The target is an ATP synthase F1 complex delta/epsilon subunit N-terminal domain-containing protein from the Parcubacteria group.

Target sequence: MRLYIYKLDKTLYEGDADVVSLPAEDGEIAVLPHHAPIVTSLKKGTISVKNDSDKKVFSIESGFAEINQEQTILLVK

Starting antibody Fv, numbered sequentially along each chain: VH: EVQLVQSGAEVKKPGSSVKVSCKASGYTYLASLTHWVRQAPGQGLEWIGEITDVGSYTKYNQKFKDRATLTVDKSTSTAYMELSSLRSEDTAVYYCARVGLYPGKPPREVWGQGTLVTVSS VL: DIQMTQSPSSVSASVGDRVTITCKASQSIDDDLAWYQQKPGKSPKLLIMKSSGRQSGVPSRFSDSGSGTDFTLTISSLQPEDFATYFCQQKYSDTLTFGGGTKVEIK

Computed backbone of the complex, before any changes:
Amino acid sequence: MRLYIYKLDKTLYEGDADVVSLPAEDGEIAVLPHHAPIVTSLKKGTISVKNDSDKKVFSIESGFAEINQEQTILLVK
Amino acid sequence: EVQLVQSGAEVKKPGSSVKVSCKASGYTYLASLTHWVRQAPGQGLEWIGEITDVGSYTKYNQKFKDRATLTVDKSTSTAYMELSSLRSEDTAVYYCARVGLYPGKPPREVWGQGTLVTVSS
Amino acid sequence: DIQMTQSPSSVSASVGDRVTITCKASQSIDDDLAWYQQKPGKSPKLLIMKSSGRQSGVPSRFSDSGSGTDFTLTISSLQPEDFATYFCQQKYSDTLTFGGGTKVEIK
């Protein structure tokens, strides 16, 4: 899936991802390609991005996610 | 280039409400976040809250949480800030500012021209 | 909330002077700080984001330094168009907060 992770002042990630784990308001969720459309708030925690053999981790204070079948957009603080 | 045009100045009585609009024109973003900020005469800047262009995410300064309502109309690219139970201390210039997100580019921030709201006692 | 303490509140200066404005956060905000200029009757204008530098069209006489809790905006040689009020803003937390402002006046 196409993944975009932004802060208000910079881009943290832009590229493909096999799976992204999010600290959603109701608990940690895993987003896979073609995930059903969802919009959710993010709480303090860790975003984990896996793409092939690469893993990247981002600590956040809060944010929101717009997820659909084509892409995942995260705006975080 | 994106421009933000806000609604005109308003004079309100205490206890009433005001709704300020902020219309974006120009190039569209992948996604955007609109902030609302006010400035009382001769004072500094005070953040009211923020809303996404689809209206799914809002955050409010705790000071305004019970009286401010942020909304958007995506079809017209217009954000709205409504402030209820107005008092004389709510007299201020109200600004909108939009942070736009582009693939492969840093976020951009654009400000509206401001809307004077006068609350006469 | 993160409090932003800005100093001085005002400064009287002449054209060509070096002006330094400081902003102190009540806790670490990493590099998530912005500087704004506001002229009378105008909306604020973003000058610098610490993370990405000067915005397009901002003269090189404007520079910033610092990280964590202590930040500085410097105008290396003040010009007539630089007489304005300057604000810092943290973009780190859920609730965005501004410094109290620094009015730069002609001496």

All structures and outcomes here are computed predictions, untested by experiment.

## Trial 1: VH P107D

What happens when VH P107D puts an acid in CDR-H3? The substitution is predicted to impair binding, so the starting design remains the parent, the best variant so far. Neither version is placed on the target with confidence, so contacts cannot explain the result.

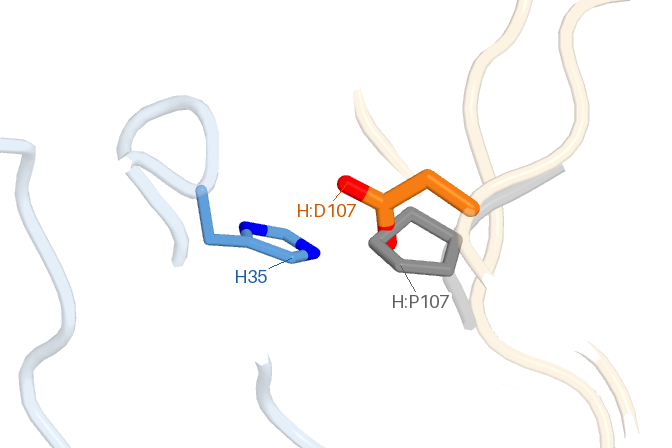
VH P107D is shown near target H35, with the old binder laid onto the new pose, the old side chain gray, the new one orange and the target blue. These views use one predicted model apiece and draw its polar contacts as dashes; the text follows the consensus of the predictions, so the two can differ.

## Trial 2: VH P107A

How does a small, neutral residue fare at the same position? VH P107A comes out behind in the prediction and is dropped. There is still no reliable pose, but two unlike replacements both losing suggests that proline's rigid ring matters.

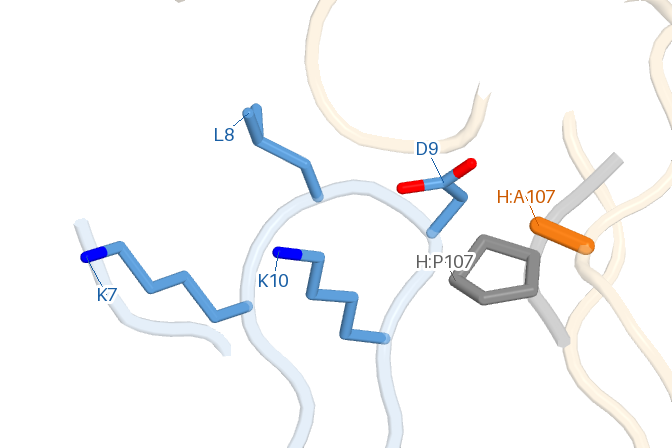
VH P107A is shown with target K7, L8, D9 and K10.

## Trial 3: VH Y102G

What if VH Y102G removes an aromatic side chain from CDR-H3? Computed binding goes up, and this variant becomes the parent. The antibody now adopts a credible pose, with VH G102 just grazing target Y6 and E14. The tyrosine may have been in the way, or glycine may let the loop bend to fit.

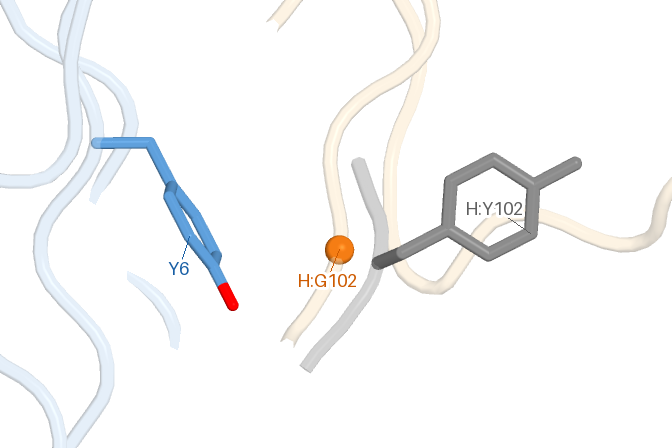
VH Y102G is shown with target Y6.

## Trial 4: VH P103Y

What does a tyrosine do one position along? VH P103Y is predicted to be damaging, and the parent stays. VH P103 rests against target Y4 and E14, whereas the variant has no dependable pose. Extra bulk or lost loop rigidity could be responsible.

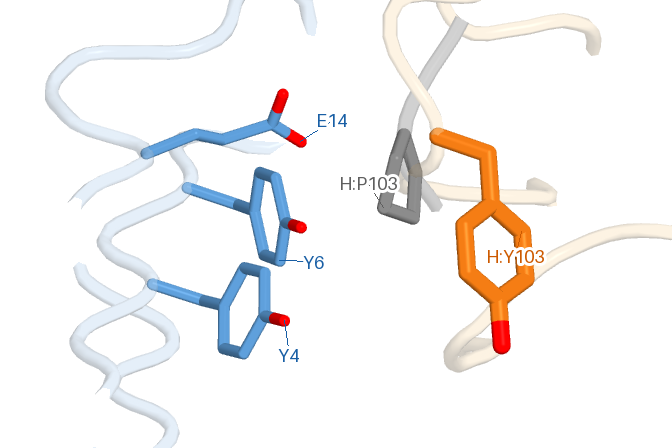
VH P103Y is shown with target Y4, Y6 and E14.

## Trial 5: VH G55A

How does CDR-H2 respond to the methyl group added by VH G55A? Computed binding goes down, so glycine is kept. VH G55 lightly brushes target V39 and E66, and with alanine the pose becomes uncertain. The loop may need a backbone shape that glycine adopts more easily.

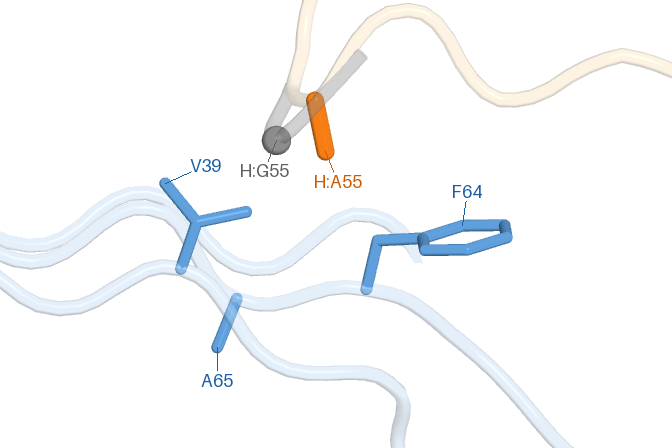
VH G55A is shown with target V39, F64 and A65.

## Trial 6: VH L30I

What comes of moving a side-chain branch in CDR-H1? VH L30I is predicted to be tolerated, ranking about level with the parent, which is retained. Leucine lies against target Y4, while isoleucine also reaches Y6 and I73. Touching more residues does not by itself make a better design.

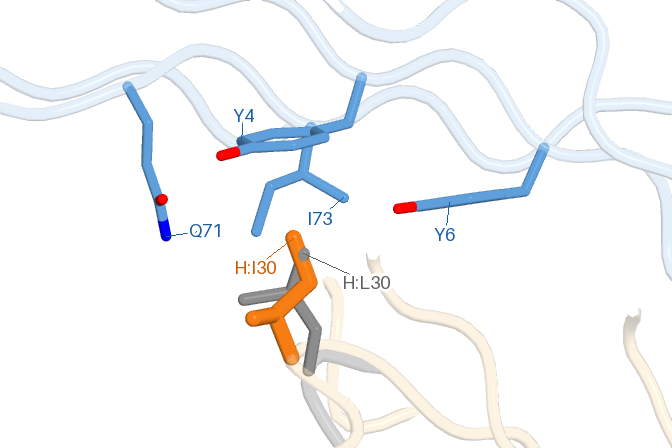
VH L30I is shown with target Y4, Y6, Q71 and I73.

## Trial 7: VH A31L

What if VH A31L enlarges the next CDR-H1 residue? It is predicted to improve binding and joins VH Y102G in the parent. Alanine hardly reaches target I73, but leucine settles against F64, I73 and L75, plausibly covering a hydrophobic patch on the target's strands.

Other contacts shift and may contribute. VL D32 gains a salt bridge to target K7, while VL S51 and VL D94 gain hydrogen bonds to the target's D9 backbone and S62, respectively. VH L33 leaves target L8, VH V54 leaves target F64, and VH Y57 loses a hydrogen bond to the backbone of target T40.

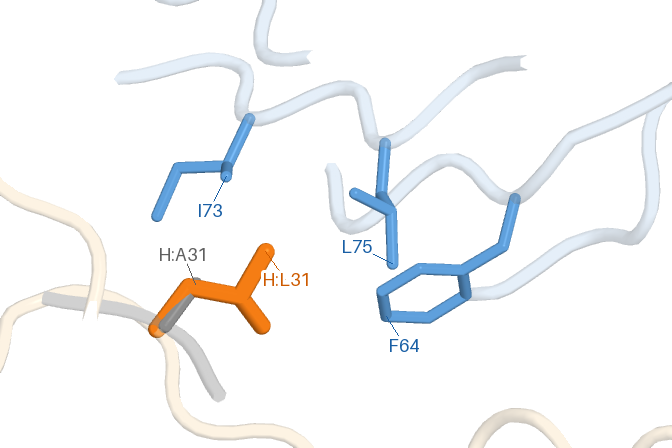
VH A31L is shown with target F64, I73 and L75.

## Trial 8: VH P103A

How does CDR-H3 take VH P103A? The variant falls behind in the prediction and is set aside. Proline's contact with target Y4 goes, and alanine makes no lasting contact. VH L101 gains target L8, but VH L31 loses target I73 and VL S51 loses its hydrogen bond to target D9. With tyrosine also unfavorable, proline's particular shape seems to matter.

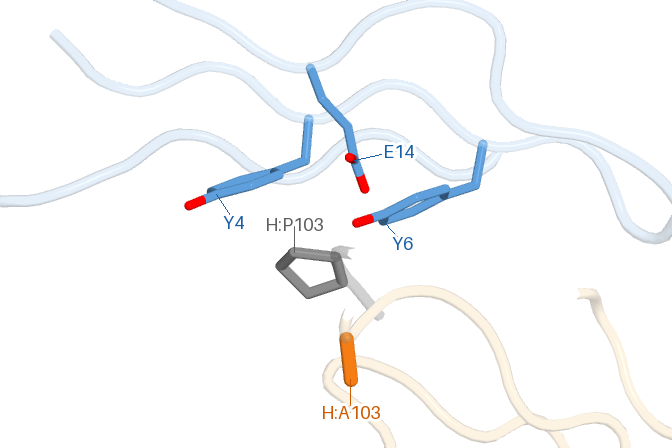
VH P103A is shown with target Y4, Y6 and E14.

## Trial 9: VH S56W

What does the large ring of VH S56W do in CDR-H2? It is predicted to impair binding, so serine stays. Serine touches target V39, and tryptophan adds F64 and E66. However, VH L31 parts from target I73 and the hydrogen bond from VL S51 to target D9 breaks, suggesting that the bulk nudges the antibody out of position.

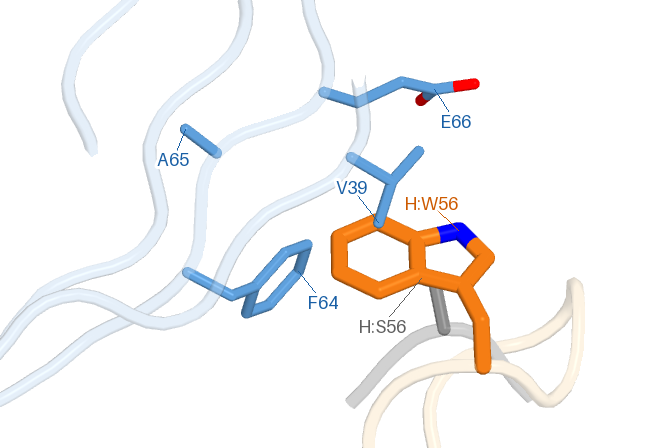
VH S56W is shown with target V39, F64, A65 and E66.

## Trial 10: VH G104T

What follows when VH G104T adds a branched side chain to CDR-H3? Computed binding goes down, and the parent is unchanged. Glycine skims target E14, while threonine holds no steady contact with the target. Its more restricted backbone may suit this loop poorly.

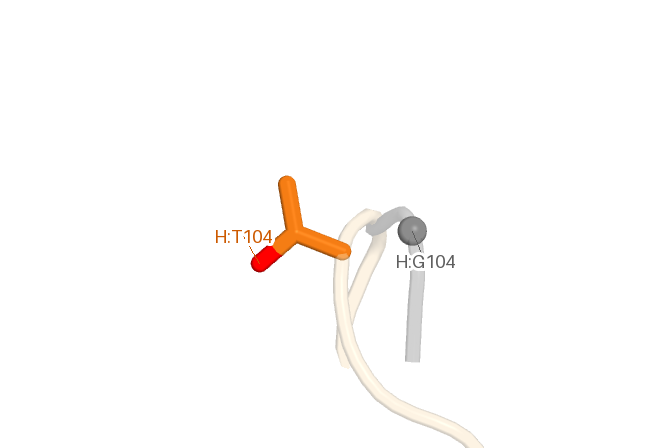
VH G104T is shown with no target residue close enough to draw.

## Trial 11: VH L30F

How does an aromatic ring compare with leucine in CDR-H1? VH L30F comes out about even in the prediction and is not adopted. Both residues lie against target Y4, Y6 and I73, although VH L31 loses target I73 in the variant. This site appears to accept several hydrophobic shapes.

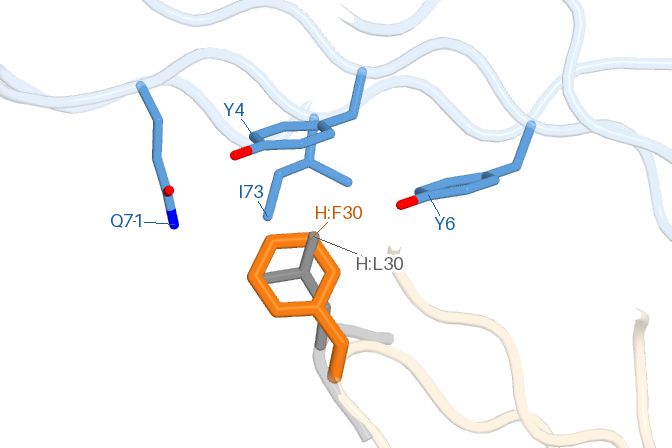
VH L30F is shown with target Y4, Y6, Q71 and I73.

## Trial 12: VH Y57S

What if VH Y57S trims a CDR-H2 side chain? The substitution is predicted to be damaging, and tyrosine is kept. Serine still touches target F64, as tyrosine does, but its surroundings rearrange. VH E50 loses its salt bridge to target K77, and VH K59 brings a like charge near that lysine. VH L31 loses target I73, VH L33 trades target L75 for L8, and VH V54 gains target F64. The ring probably helps hold this region in register.

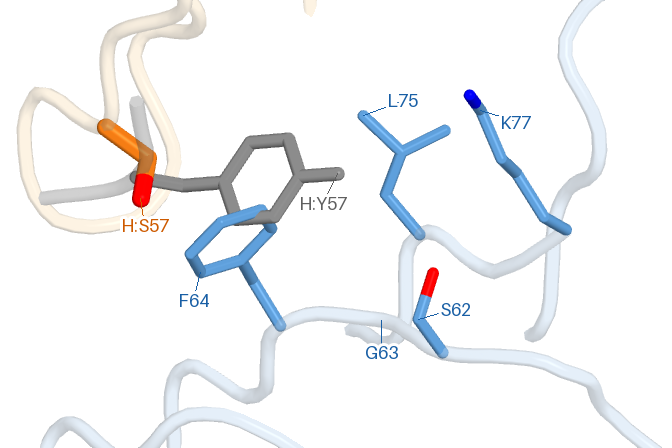
VH Y57S is shown with target S62, G63, F64, L75 and K77.

## Trial 13: VH L31T

How does a smaller, polar residue fare in CDR-H1? With VH L31T, computed binding goes down, so leucine remains. Threonine keeps target I73 but gives up F64 and L75, and VL S51 loses its hydrogen bond to target D9. Like alanine, it seems too short to cover the patch.

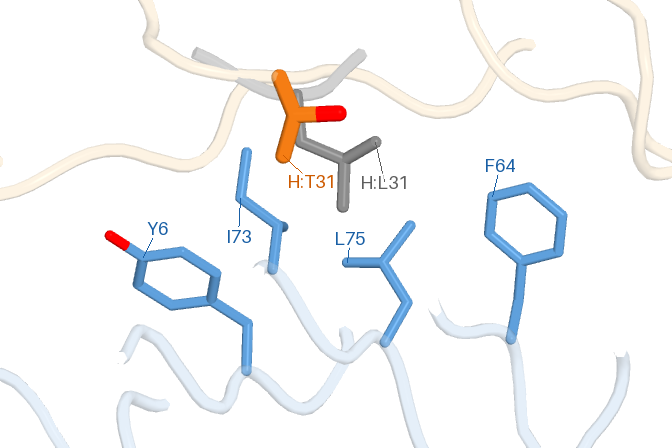
VH L31T is shown with target Y6, F64, I73 and L75.

## Trial 14: VH L30K

What happens when VH L30K brings a positive charge into CDR-H1? The variant comes out far behind in the prediction and is discarded. Leucine sits against target Y4, Y6 and I73, but lysine leaves no trustworthy pose. Since isoleucine and phenylalanine are tolerated, the likely cost is placing a charge on a largely nonpolar surface.

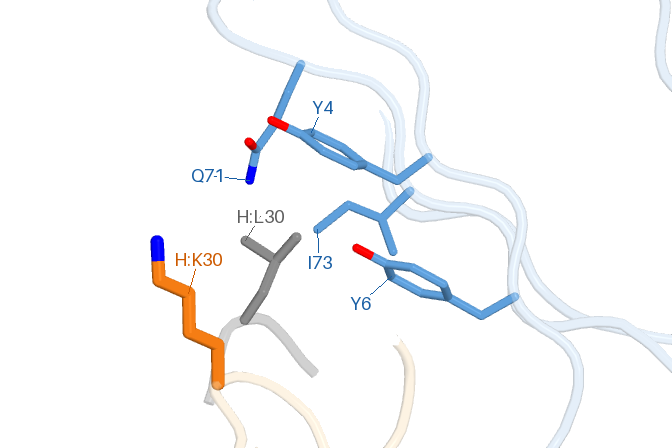
VH L30K is shown with target Y4, Y6, Q71 and I73.

## Trial 15: VL D32Y

What is the effect of exchanging a CDR-L1 acid for tyrosine? VL D32Y is predicted to impair binding and is not kept. Aspartate forms a salt bridge with target K7, though it sits near the like-charged target D9. Tyrosine touches both and hydrogen bonds to the lysine. The salt bridge is apparently worth more than relief from that repulsion.

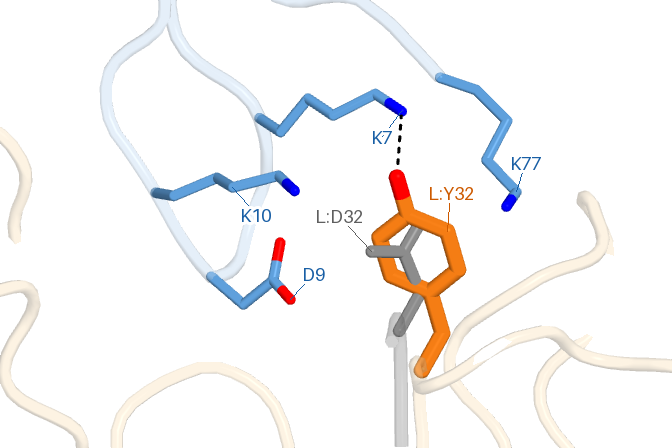
VL D32Y is shown with target K7, D9, K10 and K77.

## Trial 16: VH H35L

What if VH H35L replaces a polar ring at the end of CDR-H1? The substitution is predicted to be strongly advantageous and is carried into the parent. Histidine touches target L8, yet leucine has no steady target contact, so its own contacts do not explain the gain.

Elsewhere, VH L33 regains target L8, VL D32 adds a salt bridge to target K10, and VL S51 comes to rest against that lysine. The effect may be indirect, perhaps through how VH and VL sit together.

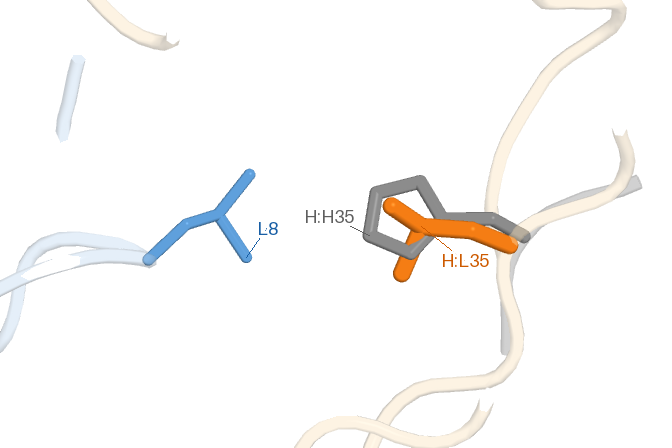
VH H35L is shown with target L8.

## Trial 17: VH P107L

How does leucine compare with proline in CDR-H3? VH P107L lowers computed binding, and the parent stands. Proline lies along target L8, D9 and K10, whereas leucine keeps only D9. VH L33 also loses target L8, and VH G104 loses a backbone hydrogen bond to target E14. Together with the aspartate and alanine results, this suggests that proline sets the loop's shape.

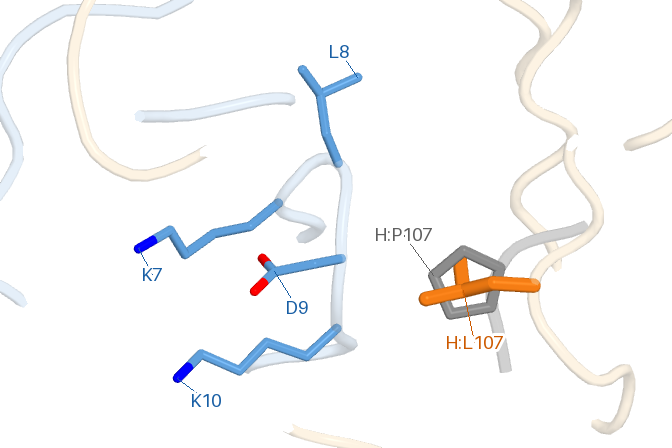
VH P107L is shown with target K7, L8, D9 and K10.

## Trial 18: VH L30I

How does VH L30I fare now that the parent carries VH A31L and VH H35L? Predicted binding is about unchanged, and leucine stays. Both side chains meet target Y4, Y6 and I73, consistent with a site that depends more on hydrophobicity than on exact shape.

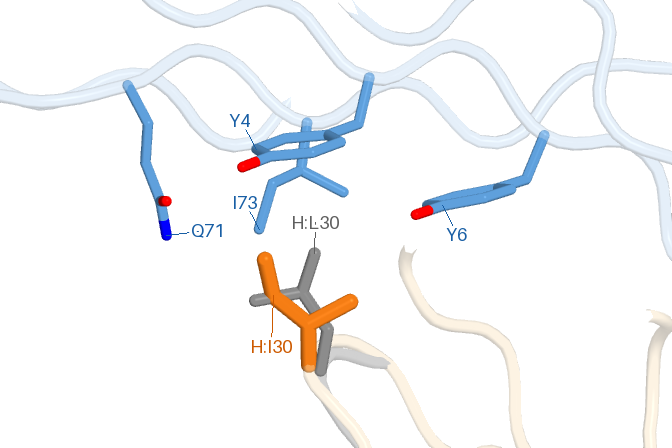
VH L30I is shown with target Y4, Y6, Q71 and I73.

## The resulting design

Which variant ranks highest? The one combining VH A31L, VH H35L and VH Y102G comes out far ahead of the start in the prediction, with an interface modelled at moderate confidence.

Final sequence: VH: EVQLVQSGAEVKKPGSSVKVSCKASGYTYLLSLTLWVRQAPGQGLEWIGEITDVGSYTKYNQKFKDRATLTVDKSTSTAYMELSSLRSEDTAVYYCARVGLGPGKPPREVWGQGTLVTVSS VL: DIQMTQSPSSVSASVGDRVTITCKASQSIDDDLAWYQQKPGKSPKLLIMKSSGRQSGVPSRFSDSGSGTDFTLTISSLQPEDFATYFCQQKYSDTLTFGGGTKVEIK

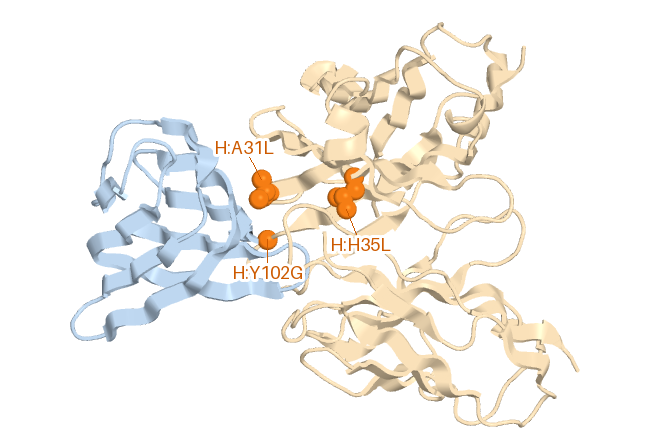
The whole final complex is shown with the target pale blue, the binder pale orange and the side chains that differ from the start as orange spheres.

What does this target want from a binder? On its strands, the predictions favor hydrophobic cover. VH position 30 takes leucine, isoleucine or phenylalanine against target Y4, Y6 and I73. VH L31 covers target I73 and L75, VH L33 spans target L75 and the loop residue L8, and the ring of VH Y57 meets target F64 and L75.

Around that patch, they favor acids facing lysines: VH E50 with target K77, VL D31 with target K10, and VL D32 with target K7 and K10. Of these, only VL D32 is varied here. VL S51 and VL D94 add hydrogen bonds.

In the loops, the predictions prefer glycine at VH positions 55, 102 and 104, proline at 103 and 107, and leucine over histidine at 35. They weigh most heavily against lysine at VH position 30, and also against short side chains at VH positions 31 and 57, tryptophan at VH position 56, and trading VL D32 for tyrosine.